Interviewer: What surface does this minibinder cover on its target, an archaeal exosome subunit?

Designer: Mostly a face of beta strands, where hydrophobic side chains lie among charged ones, plus a little adjoining helix and loop. The structures and outcomes we discuss are all predictions from a model, with no experimental test behind them.

Interviewer: The target sequence is: MQQIKQITITTICHATEDPNMVVEAAQHILPSDCLDDIVFERDSLRGHHGNPIILLEAKIKKKEIVQAIMERLSSGLNGLDKEILLREIGLHVEKGSLYIRLDKQAALQGEFKLCTADPIRVRIRFGKGRIEDIIEICKGFGISP

The 77-residue starting binder is: MEEPTSRKELKKIVEELKKEYINYDNKEEWAKYQKKVLKKAGIPEEYTLKLFLDMPGKVIAFVIKGKEVYQYNIDVD

Each candidate is compared with the incumbent, the best design so far. What happens with Tyr24His and Asp54Trp together?

Designer: The binder's loop residue Tyr24 grazes target Glu94, while Asp54, on its first strand, forms a salt bridge with target Arg101. Computed binding goes down, and the start remains the incumbent. No reliable pose emerges. Trading a charge pair for a bulky ring may be the cost, but the two swaps cannot be separated.

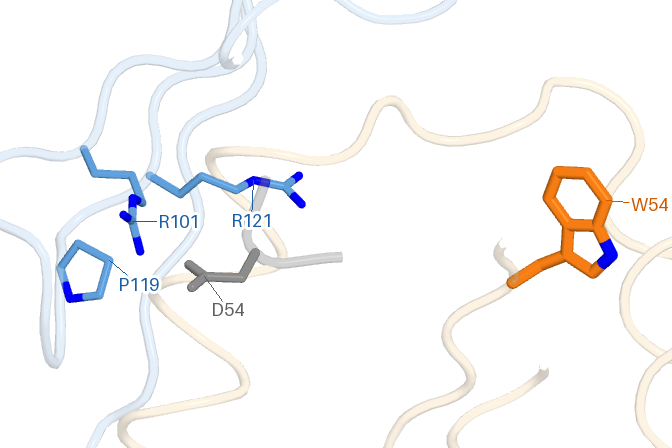
Asp54Trp is laid onto the earlier pose near target Arg101, Pro119 and Arg121, with the old side chain gray, the new one orange and target residues blue. Throughout, dashed lines are the polar contacts of just the one model drawn; the text goes by what most predictions agree on, which may be fewer bonds.

Interviewer: What about Leu53Asp, on the same strand?

Designer: Binder Leu53 makes a backbone hydrogen bond to target Arg121. Computed binding is about the same, so leucine stays. Aspartate keeps that bond, which plausibly depends little on the side chain.

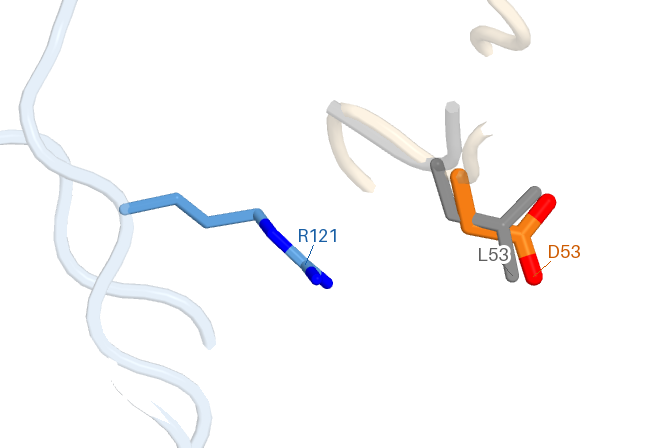
Leu53Asp is shown beside target Arg121.

Interviewer: And Glu68Asp, on the binder's third strand?

Designer: Glu68 has no consistent contact with the target. Computed binding goes up, and this candidate becomes the incumbent. The shorter acid finds no regular partner either, although binder Tyr24 gains a hydrogen bond to target Lys95. The local contacts do not explain the gain.

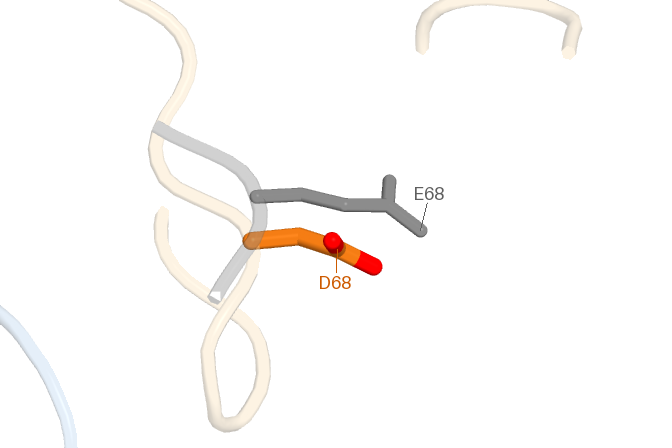
Glu68Asp is shown with no target residue close enough to draw.

Interviewer: How do its neighbours Val69Ala and Tyr70Leu fare as a pair?

Designer: Binder Val69 rests against target Leu45 and Arg46, while Tyr70 makes no lasting contact. Computed binding goes up sharply, and both swaps join the incumbent. Ala69 still touches Leu45 and forms a backbone-to-backbone hydrogen bond with Arg46, and Leu70 meets target His48. Elsewhere, binder Lys50 gains a salt bridge to target Glu57, while the hydrogen bonds from binder Tyr24 and Leu53 disappear. Smaller side chains may let the strand settle closer to the target's backbone, though neither swap can be credited alone.

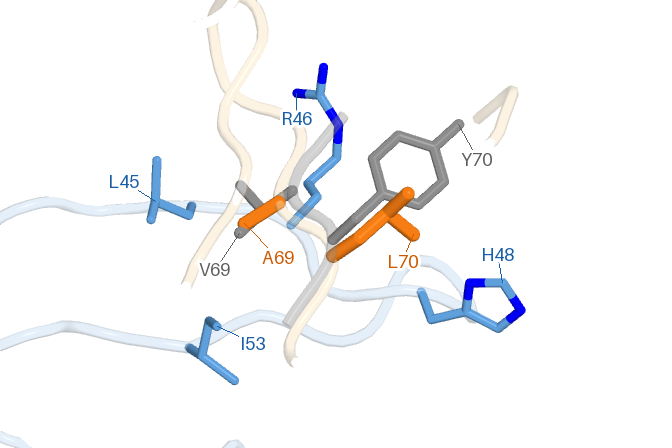
Val69Ala and Tyr70Leu are shown near target Leu45, Arg46, His48 and Ile53, with the old binder laid onto the new pose.

Interviewer: What does Ile64Arg do on the second strand?

Designer: Binder Ile64 lies against target Leu45. There is little change in computed binding, and the incumbent stands. Arginine keeps that contact and pairs with target Asp43, but binder Lys50 loses its own bridge to Asp43. Among other shifts, one charge pair seems simply to replace another.

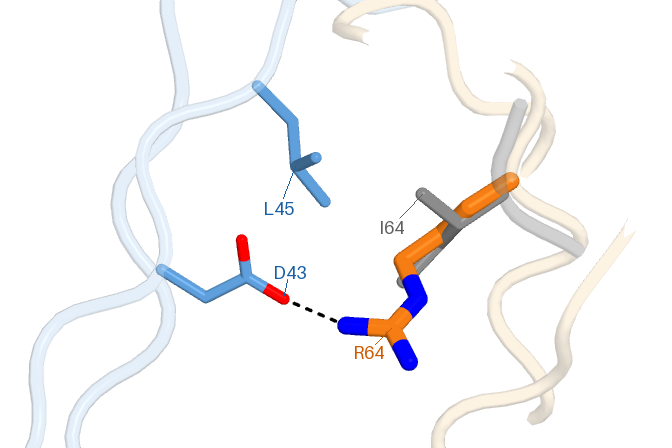
Ile64Arg is shown with target Asp43 and Leu45.

Interviewer: Suppose binder position 68 changes again, with Asp68Trp?

Designer: In the current incumbent, Asp68 has a salt bridge with target Arg46. The swap sends computed binding down, so aspartate stays. Tryptophan leans on target Arg46 and Gly50, and binder Lys50 loses its bridge to target Glu57. The ring's contacts probably fail to repay the lost charge pairs.

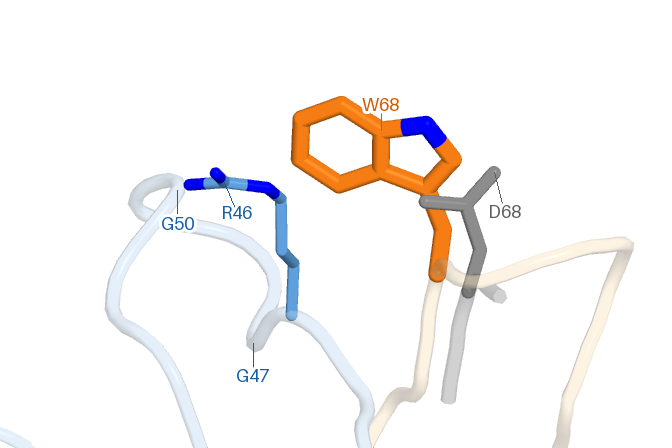
Asp68Trp is shown with target Arg46, Gly47 and Gly50.

Interviewer: What about Lys18Asn with Tyr24Gln?

Designer: Lys18, in the binder's first helix, has a salt bridge with target Glu94 and a backbone hydrogen bond to target Lys95. Binder Tyr24 now just brushes target Lys59. Computed binding holds roughly level, and neither swap is kept. Asn18 loses those contacts and Gln24 still only brushes Lys59. Binder Ile22 picks up contacts with target Lys95 and Arg123, which may compensate.

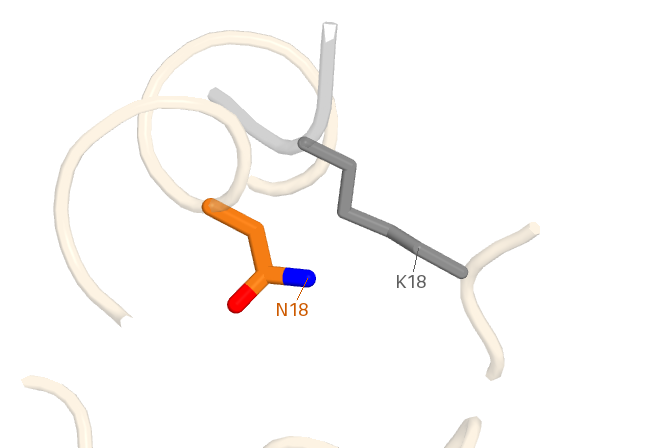
Lys18Asn is shown with the old binder laid onto the new pose and no target residue close enough to draw.

Interviewer: How does Pro56Arg fare?

Designer: Pro56, in the loop after the binder's first strand, nestles against target Leu91, His92, Val93, Glu94 and Tyr99. Computed binding goes down steeply, and the candidate is dropped. It has no dependable pose, but a long, charged chain probably fits poorly where the compact ring sits.

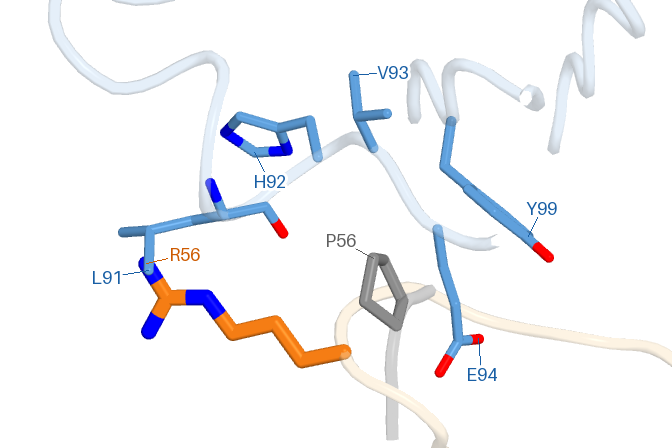
Pro56Arg is laid onto the earlier pose among target Leu91, His92, Val93, Glu94 and Tyr99.

Interviewer: And a different ring there, Pro56His?

Designer: It replaces the same proline in the same niche. Again computed binding falls a long way, leaving the incumbent in place. The binder cannot be placed with confidence. Histidine's ring is larger and more polar, and it does not restrain the backbone as proline's does, any of which could matter.

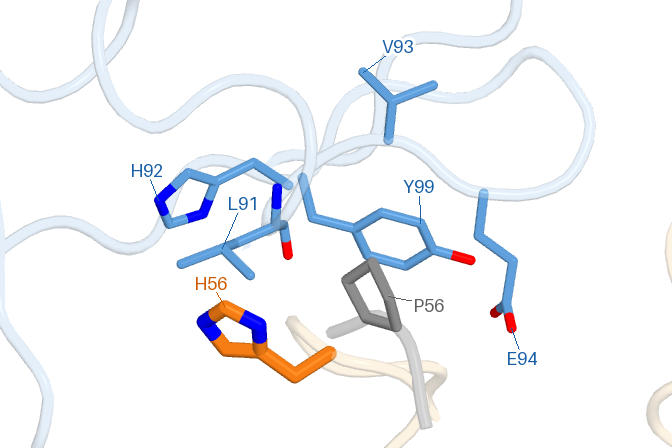
Pro56His is laid onto the earlier pose among target Leu91, His92, Val93, Glu94 and Tyr99.

Interviewer: What if Pro56Gly comes with Phe62Val?

Designer: Besides that proline, this changes Phe62 on the binder's second strand, which covers target Ile12 and Leu55. Computed binding goes far down, with no trustworthy pose, and neither swap carries forward. Glycine may loosen the loop and valine may leave a hydrophobic gap, but their shares are unknown.

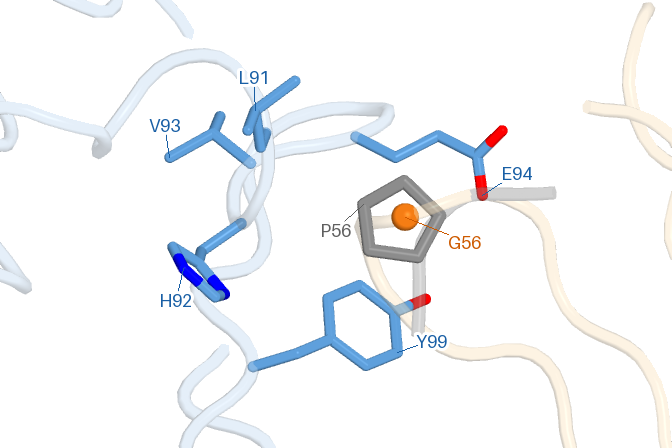
Pro56Gly is laid onto the earlier pose beside target Leu91, His92, Val93, Glu94 and Tyr99.

Interviewer: What does Pro56Asp give?

Designer: Starting again from proline against target Leu91 through Glu94 and Tyr99, it gives a large drop in computed binding. The pose is uncertain, and proline stays. Aspartate might repel Glu94, but since arginine and histidine also fare badly, losing proline's shape and rigidity is the likelier common cause.

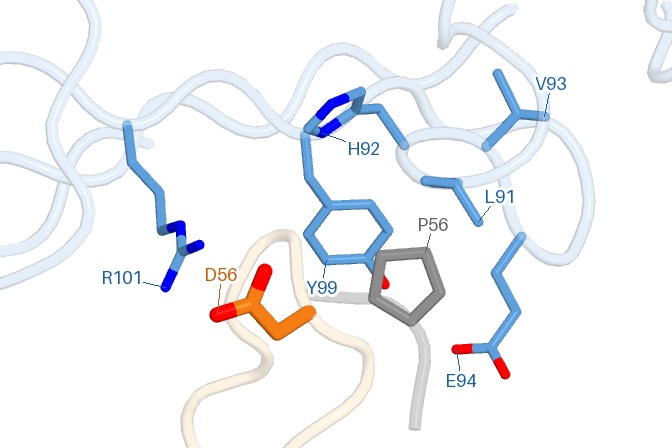
Pro56Asp is laid onto the earlier pose near target Leu91, His92, Val93, Glu94, Tyr99 and Arg101.

Interviewer: And Phe62His by itself?

Designer: Binder Phe62 sits on target Ile12 and Leu55. Computed binding goes down heavily, so phenylalanine is retained. No clear pose is predicted. Those greasy target side chains presumably need a nonpolar partner, and a smaller, polar ring is a poor substitute.

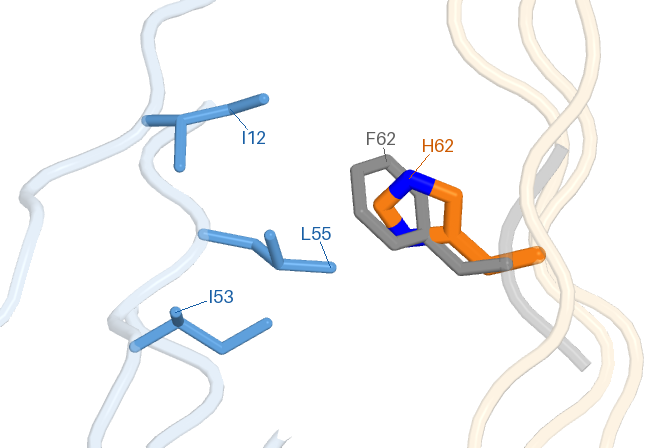
Phe62His is laid onto the earlier pose near target Ile12, Ile53 and Leu55.

Interviewer: What happens with Lys50Ile, on the first strand?

Designer: Binder Lys50 bridges target Asp43 and Glu57. Here computed binding plunges, and the incumbent is unchanged. There is no reliable pose to inspect, but isoleucine would leave those acids without their positive partner.

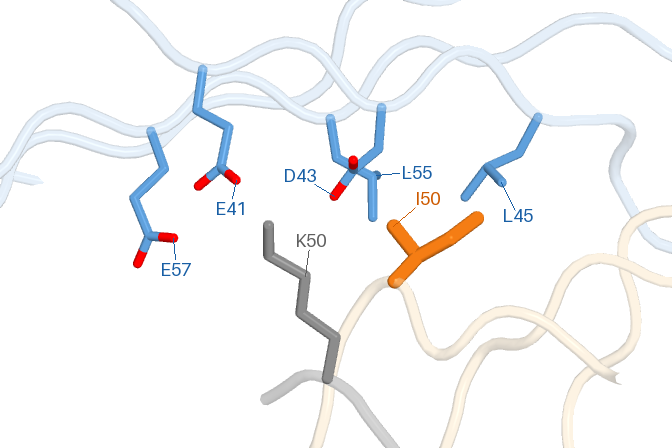
Lys50Ile is laid onto the earlier pose near target Glu41, Asp43, Leu45, Leu55 and Glu57.

Interviewer: How about Ile22Asp?

Designer: Ile22 sits in a binder loop without a consistent target contact. Computed binding goes up by a wide margin, making this candidate the incumbent. Asp22 forms salt bridges with target Arg123 and Arg125 and lies against the latter. Binder Asp25 trades Arg125 for target Lys61, and binder Asp54 gains a backbone hydrogen bond to target Arg101. The added acid appears to satisfy the arginine pair while freeing Asp25 for another partner.

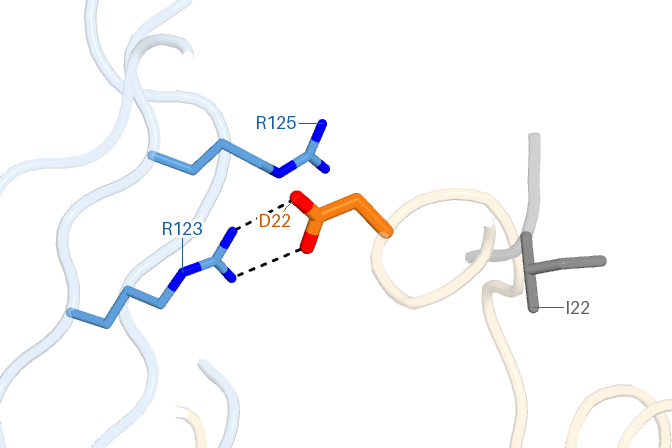
Ile22Asp is shown with target Arg123 and Arg125, with the old binder laid onto the new pose.

Interviewer: What does Phe52Ile do?

Designer: Phe52, on the binder's first strand, touches target Thr10, Ile12 and Leu55. Computed binding hardly moves, and the swap is not kept. Isoleucine contacts target Ile12 and Arg121, while binder Lys50 loses its bridges to target Glu41 and Asp43. Another hydrophobic side chain seems adequate here.

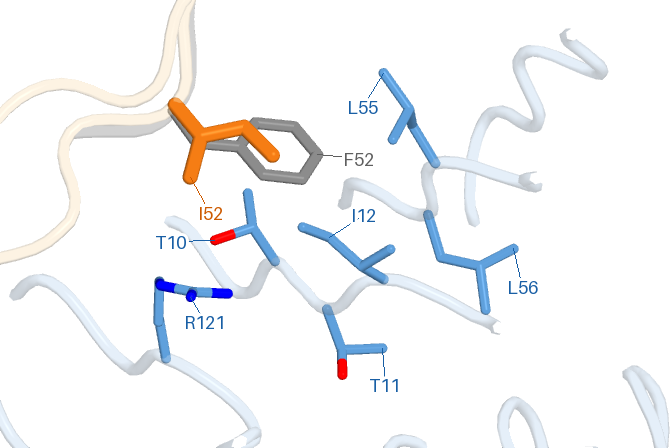
Phe52Ile is shown with target Thr10, Thr11, Ile12, Leu55, Leu56 and Arg121.

Interviewer: And Leu51Phe, next to it?

Designer: Binder Leu51 has no regular contact with the target. Computed binding stays about level, so leucine remains. Phenylalanine finds no partner either, suggesting that this side chain lies outside the interface.

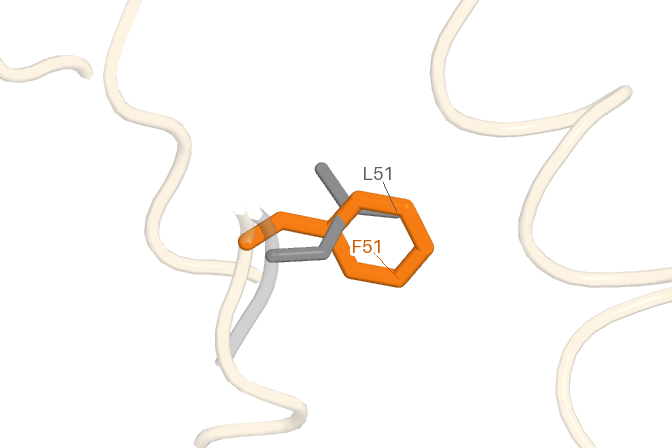
Leu51Phe is shown with no target residue close enough to draw.

Interviewer: Which design ranks best overall?

Designer: The one carrying Ile22Asp, Glu68Asp, Val69Ala and Tyr70Leu. Its computed binding is far above the start's, and its interface is predicted with confidence.

Its sequence is: MEEPTSRKELKKIVEELKKEYDNYDNKEEWAKYQKKVLKKAGIPEEYTLKLFLDMPGKVIAFVIKGKDALQYNIDVD

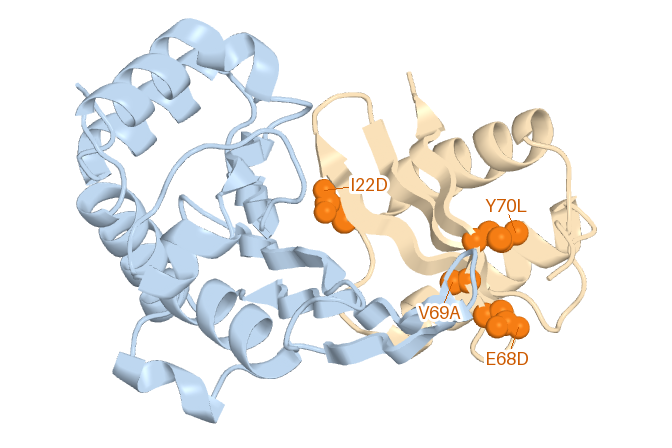
The whole final complex is shown with the target pale blue, the binder pale orange and the side chains that differ from the start as orange spheres.

Interviewer: So what does this target want from a binder?

Designer: The predictions favor proline at binder position 56, against target His92 through Glu94 and Tyr99, and phenylalanine at 62, over target Ile12 and Leu55. Binder position 52 accepts either phenylalanine or isoleucine. Around these, they favor matched charges: lysine at 50 for target Glu41, Asp43 and Glu57, and aspartates at 22 for target Arg123 and Arg125, at 68 for target Arg46, and probably at 54 for target Arg101 and Arg121. On the binder's third strand, Ala69 and Leu70 are favored as a pair, with a backbone hydrogen bond to target Arg46.

They argue against replacing binder Pro56, putting a polar ring at 62, making 50 hydrophobic, or exchanging the acid at 68 for a bulky aromatic. A new salt bridge seems most useful when the binder's other charges still find partners.